Shaping a minibinder against a YafQ family toxin

A phenylalanine is the only aromatic residue in a largely helical site on the target, a type II toxin-antitoxin system YafQ family toxin from Alphaproteobacteria. The site also holds leucines, arginines and glutamates, and it faces a minibinder of 63 residues. All structures and outcomes here are computed, and none is measured.

Target sequence: MRRLNATSRFRKDSARLERRGLSLEKMLRIVREIRLTGSPPVSTRPHILIGDWAGHLECHIAPDWLLIYQVDDNEVLLHRTGTHSDLFG

Starting binder sequence: MSEALRELVEIAEIYFVILPKERAFERIRRLVEEYLNAGLVSREDAEAILEYFERRYEEEEDE

The two are predicted to dock like this:
Amino acid sequence: MRRLNATSRFRKDSARLERRGLSLEKMLRIVREIRLTGSPPVSTRPHILIGDWAGHLECHIAPDWLLIYQVDDNEVLLHRTGTHSDLFG
Amino acid sequence: MSEALRELVEIAEIYFVILPKERAFERIRRLVEEYLNAGLVSREDAEAILEYFERRYEEEEDE
Repeated sequence: MRRLNATSRFRKDSARLERRGLSLEKMLRIVREIRLTGSPPVSTRPHILIGDWAGHLECHIAPDWLLIYQVDDNEVLLHRTGTHSDLFG
Repeated sequence: MSEALRELVEIAEIYFVILPKERAFERIRRLVEEYLNAGLVSREDAEAILEYFERRYEEEEDE
């Protein structure tokens, strides 16, 4: 099972979403799957990001709830989470 | 280690990583109490987990 790390910004993002009433349980299940297998469920539609986030992946915890991360065989690194507006807006 | 105990530790570790430390500990305490009240883990194991995460929190604060 991969080591799990998060940026300081990710922890702030998570706290913000929890204050908005979003269930972190959905995110935990997806993060757990990435730790175990290296990929989130296909239904989250993971894909490569370009530009400033080149080398990072994005998946959808919910229709307007994104997770930006990196993963290799040894580690999952969580970078950002939030709505499209939170992250790009 | 029981399957329930392993699951609890795994979920608690994720909370510890994804939230600010004080908020993470509050969530971990609640999670551990839920498992204890449901009879999924022993009181000894519940106490050990809370001590483990409290120690880790204190160590990170000292650095």

The binder's first helix lays Ile11, Ile14 and Tyr15 against target Leu28, and Ile18 against target Phe10. A loop carrying Leu19 and Pro20 then leads into its second helix. This design begins as the current lead, on which each round is built and against which it is judged.

In round 1, the binder receives p.Glu10Leu in the first helix and p.Arg23Phe in the second. The predicted outcome for binding is a decline. Binder Glu10 lies against target Met1 and forms a salt bridge with Arg32, whereas leucine only grazes Met1. Binder Phe23 rests on target Ala15 but gives up arginine's salt bridge to Glu18. Either mutation could be responsible.

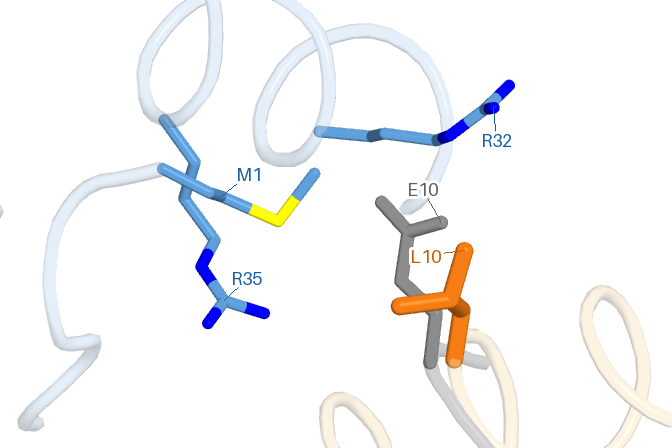
Binder p.Glu10Leu, with the old side chain in gray, the new in orange, and target Met1, Arg32 and Arg35 in blue. Throughout, dashed lines are the polar contacts of just the one model drawn; only those that persist from model to model count as bonds in the text.

Upon p.Leu19Phe in round 2, the complex is predicted to form far less readily. The binder's loop leucine fits against target Ser14 and Leu24, and phenylalanine keeps only Leu24. Both side chains are hydrophobic, so the likely difficulty is the size and shape of the rigid ring.

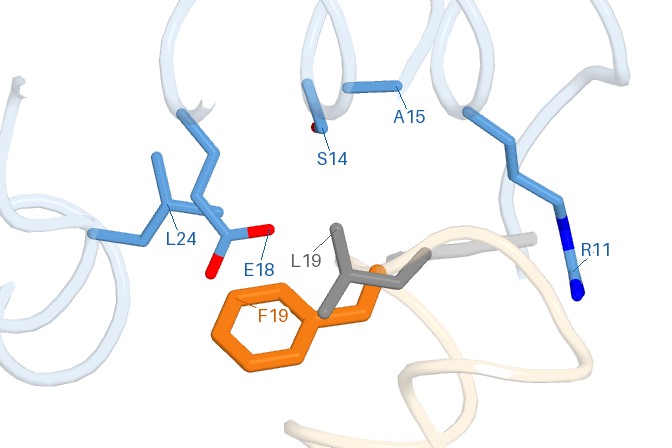
Binder p.Leu19Phe beside target Ser14, Glu18 and Leu24.

When p.Val17Leu and p.Arg23Asn are introduced in round 3, the modelled complex is weaker. Binder Val17, late in the first helix, lies along target strand residues Leu4, Asn5 and Ala6. Leucine, though larger, meets only Leu4. The binder's short, neutral Asn23 brushes target Ala15 and Glu18 without a salt bridge. The effects of these losses cannot be separated.

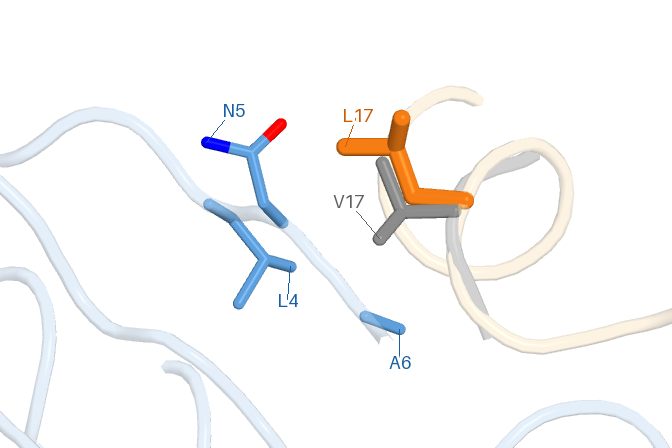
Binder p.Val17Leu beside target Leu4, Asn5 and Ala6.

Round 4 brings p.Glu10Gln and p.Arg27Ala, and the outcome is a large decline in predicted binding. Binder Gln10 still meets target Met1 and Arg32, but a hydrogen bond replaces the salt bridge. In the binder's second helix, Ala27 loses arginine's faint contact with target Glu18.

Elsewhere, binder Glu7 gains a salt bridge to target Arg29, and binder Ile11 reaches target Arg29 and Arg32. However, binder Ile18 loses its backbone hydrogen bond to target Ser14, and binder Pro20 leaves target Arg11 and Ala15. The binder may be tilting away at its loop end.

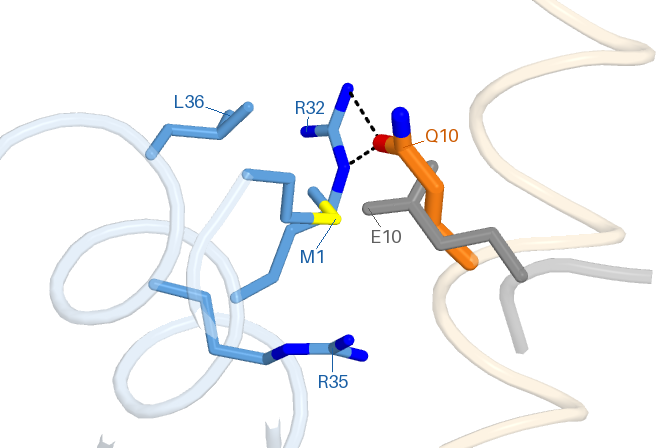
Binder p.Glu10Gln near target Met1, Arg32, Arg35 and Leu36.

Upon p.Ile14Val and p.Leu19Ile in round 5, the complex is expected to form far less readily. In the current lead, binder Ile14 nestles among target Leu4, Leu28 and Arg32. Valine shortens it by a carbon, while isoleucine at position 19 moves a branch toward the backbone. The mutant cannot be placed reliably on the target, so there are no new contacts to explain the result.

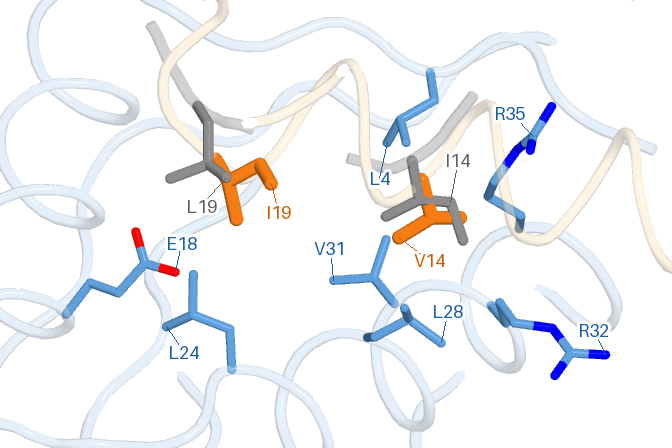
Binder p.Ile14Val and p.Leu19Ile with target Leu4, Leu24, Leu28 and Arg32.

When round 6 introduces p.Glu10Met and p.Pro20Val, the computed complex is weaker. Binder Met10 touches target Met1, Arg32 and Leu36 but has no charge to pair with the arginine. Binder Pro20 sits against target Arg11 and Ala15, whereas valine only skims Arg11, and neighbouring binder Leu19 parts from target Ser14. Proline restricts the backbone, so a looser loop may contribute, as may the missing charge.

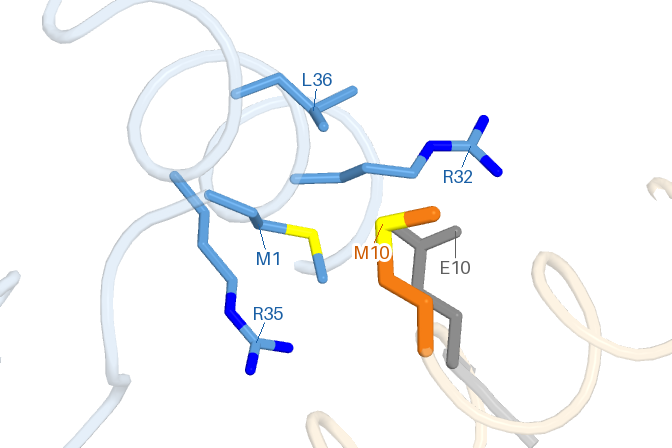
Binder p.Glu10Met near target Met1, Arg32 and Leu36.

In round 7, the binder receives p.Leu19Gln. The predicted outcome is a steep decline in binding. Glutamine stays against target Leu24 and makes a hydrogen bond to Glu18, but loses the packing against Ser14. An amide must shed water to enter an interface, and the new bond probably fails to repay that cost and the loss of leucine's fit.

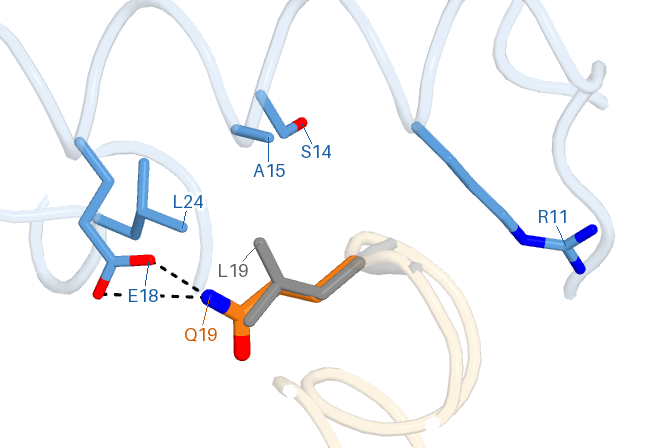
Binder p.Leu19Gln with target Ser14, Glu18 and Leu24.

Upon p.Tyr15Leu in round 8, the complex is predicted to form about as readily as before. Either side chain reaches from the binder's first helix to target Leu28, which suggests that this contact needs neither the ring nor its hydroxyl. With no clear gain, the current lead keeps tyrosine.

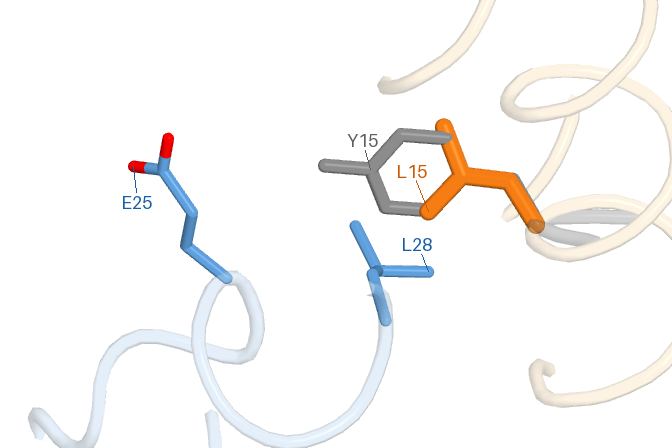
Binder p.Tyr15Leu beside target Glu25 and Leu28.

When p.Ile14Asp and p.Leu19Trp are introduced in round 9, the modelled complex is much weaker. Binder Asp14 remains against target Leu4 and Leu28 and forms salt bridges with Arg32 and Arg35, while binder Glu10 loses its hold on Arg32. Binder Trp19 leaves target Ser14 and spreads across Leu24, Glu25 and Leu28.

Nearby, binder Ile18 moves from target Phe10 to Leu4 and Val31, and binder Phe16 gains a backbone hydrogen bond to target Arg11. New contacts need not mean a better fit. A charge among leucines and a bulky ring in the loop are both plausible costs.

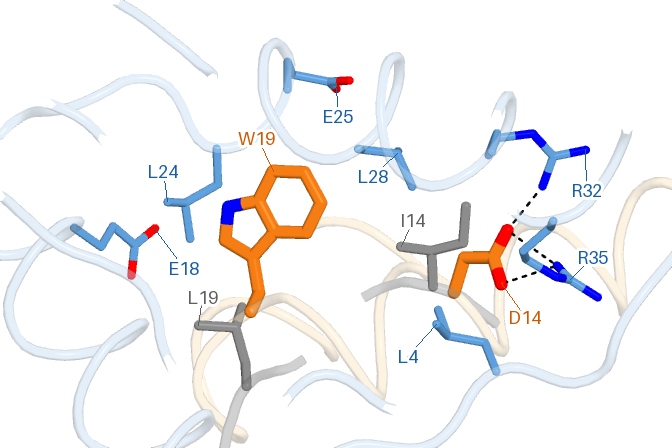
Binder p.Leu19Trp and p.Ile14Asp among target Leu4, Leu24, Leu28, Arg32 and Arg35.

Round 10 pairs p.Ile14Leu with p.Ile18Glu, and the outcome is a large decline in computed binding. Binder Ile18 ordinarily rests on target Phe10 and makes a backbone hydrogen bond to Ser14. No dependable arrangement emerges for the mutant. A carboxylate would probably be poorly suited beside the phenylalanine, but the reshaped side chain at binder position 14 may also matter.

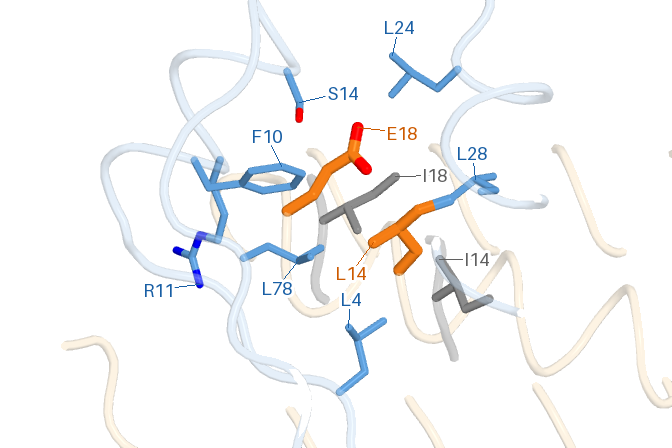
Binder p.Ile18Glu and p.Ile14Leu with target Leu4, Phe10, Ser14 and Leu28.

Upon p.Leu19Ile alone in round 11, the complex is expected to form less readily. Leucine's packing gives way to glancing contacts with target Arg11, Ser14, Glu18 and Leu24, and binder Glu10 no longer packs against target Arg32. Even the position of a branch appears to matter. The decline is smaller than in round 5, suggesting that p.Ile14Val adds a penalty there.

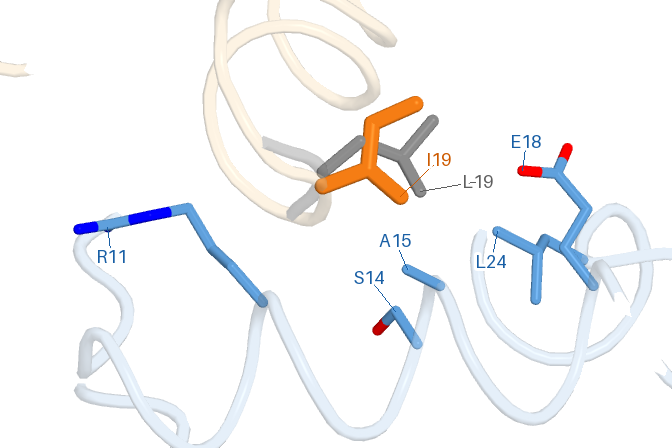
Binder p.Leu19Ile near target Arg11, Ser14, Glu18 and Leu24.

When round 12 introduces p.Ile11Leu and p.Asp62Pro, the predicted complex is tighter. Binder Ile11 meets only target Leu28, while leucine also lies along Arg29 and Arg32, whose long carbon stems offer nonpolar surface. Binder Glu7 gains a salt bridge to target Arg29, and binder Ile14 reaches target Val31.

Position 62, in the binder's tail, has no lasting target contact before or after. The contacts therefore point to Leu11, although the pairing leaves its share unproven. Both mutations are carried forward in the current lead.

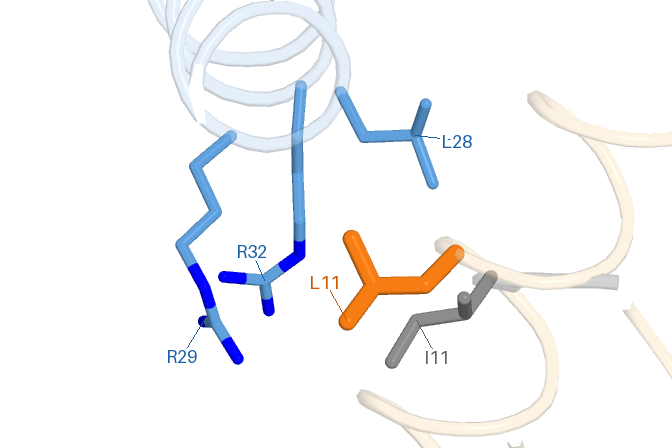
Binder p.Ile11Leu beside target Leu28, Arg29 and Arg32.

In round 13, the binder receives p.Glu33Arg. The predicted outcome is essentially no change in binding. Neither side chain at this second-helix position engages the target steadily, which probably explains why reversing the charge matters so little. The mutation is not kept.

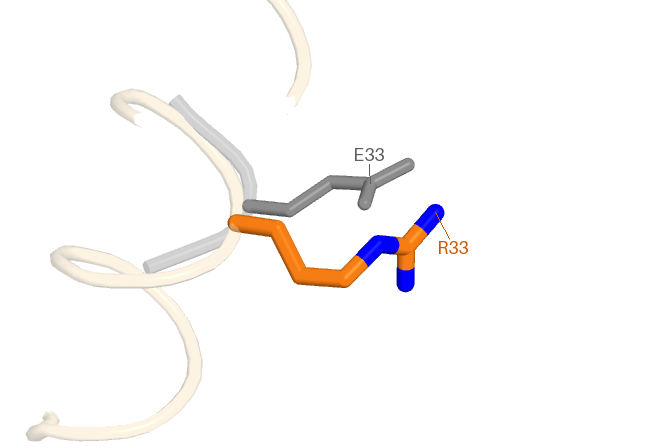
Binder p.Glu33Arg, with no target residue near enough to be drawn.

Upon p.Val17Gln in round 14, the complex is computed to form less readily. Glutamine keeps target Leu4 and makes a backbone hydrogen bond to Arg11, but loses Asn5 and Ala6. Leucine loses the same strand contacts in round 3, so compact valine seems to suit this surface better than a longer side chain.

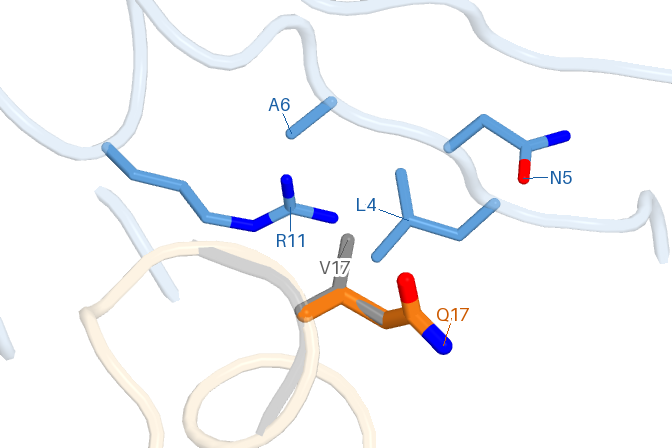
Binder p.Val17Gln with target Leu4, Asn5, Ala6 and Arg11.

When p.Leu19Met is introduced in round 15, the modelled complex is weaker. In the current lead, Leu19 touches target Ser14, Glu18 and Leu24. Methionine keeps these and adds Ala15, while binder Val17 loses target Ala6. The contacts alone do not readily explain the decline, though ordering a more flexible side chain may carry a cost.

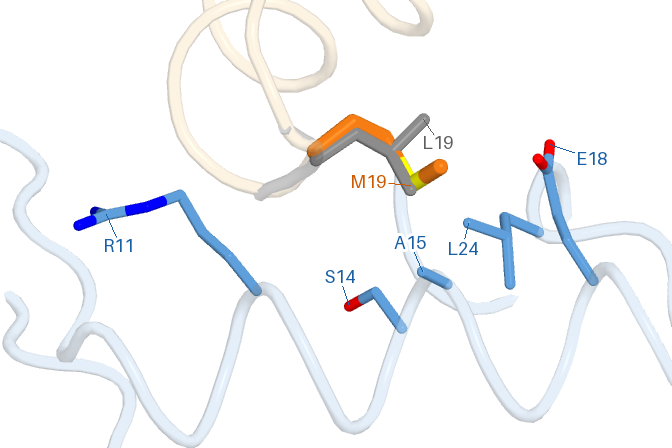
Binder p.Leu19Met beside target Ser14, Ala15, Glu18 and Leu24.

Round 16 combines p.Glu10Tyr with p.Leu19Ile, and the outcome is a large decline in predicted binding. The mutant's placement is too uncertain for contacts to be read. Tyrosine cannot reproduce the salt bridge to target Arg32, and this may compound the poorer loop fit seen with isoleucine in round 11.

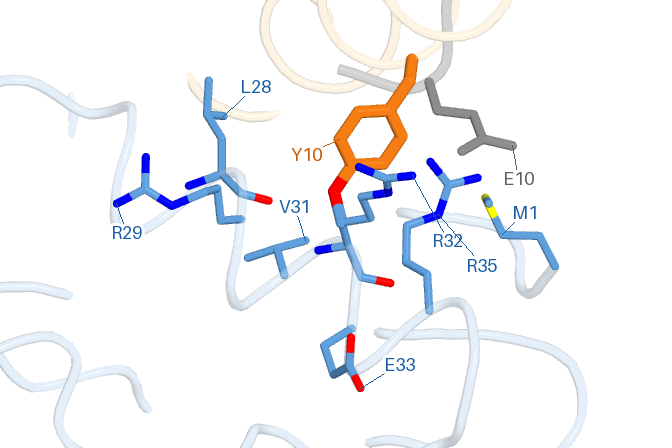
Binder p.Glu10Tyr with target Met1, Arg29, Arg32 and Arg35.

Upon p.Arg23Met in round 17, the complex is predicted to form more readily. The binder exchanges a salt bridge with target Glu18 for packing against both Ala15 and Glu18, although binder Ile18 loses a contact with target Leu28. Salt bridges at an interface's edge compete with water, and methionine may gain more by covering the alanine's methyl group and the glutamate's carbon stem. The mutation is kept.

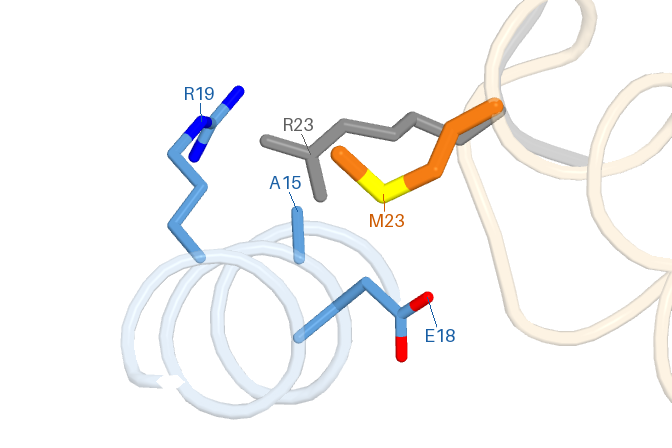
Binder p.Arg23Met beside target Ala15, Glu18 and Arg19.

The design from round 17 is the best overall. It carries p.Ile11Leu, p.Arg23Met and p.Asp62Pro, and is predicted to bind better than the starting design through a confidently modelled interface. Target Glu18 still has a charged partner, now binder Arg27.

Final binder sequence: MSEALRELVELAEIYFVILPKEMAFERIRRLVEEYLNAGLVSREDAEAILEYFERRYEEEEPE

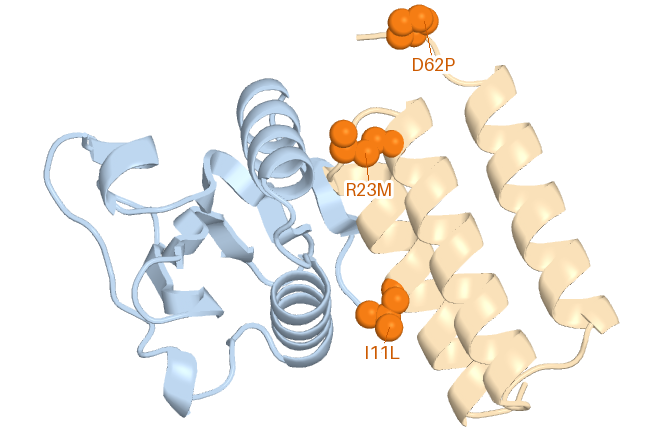
The whole final complex, with the target in pale blue, the binder in pale orange, and the side chains that differ from the start as orange spheres.

For this target, the predictions favor a closely fitted aliphatic core: binder Leu11 along target Leu28, Arg29 and Arg32, Ile14 among target Leu4, Leu28 and Val31, compact Val17 on the target strand, and Ile18 on target Phe10. In the binder's loop they prefer Leu19 to every replacement tried, probably helped by Pro20. Around this core they favor binder Glu7 and Glu10 opposite target Arg29 and Arg32, and Met23 across target Ala15 and Glu18. Binder position 15 accepts tyrosine or leucine, and position 33 either charge.

The predictions argue most clearly against an aromatic or polar side chain at binder position 19, and also against a longer one at 17. Removing the charge at 10, shortening the side chain at 14, or placing an acid at 14 or 18 also looks unfavorable, although that evidence comes only from paired mutations.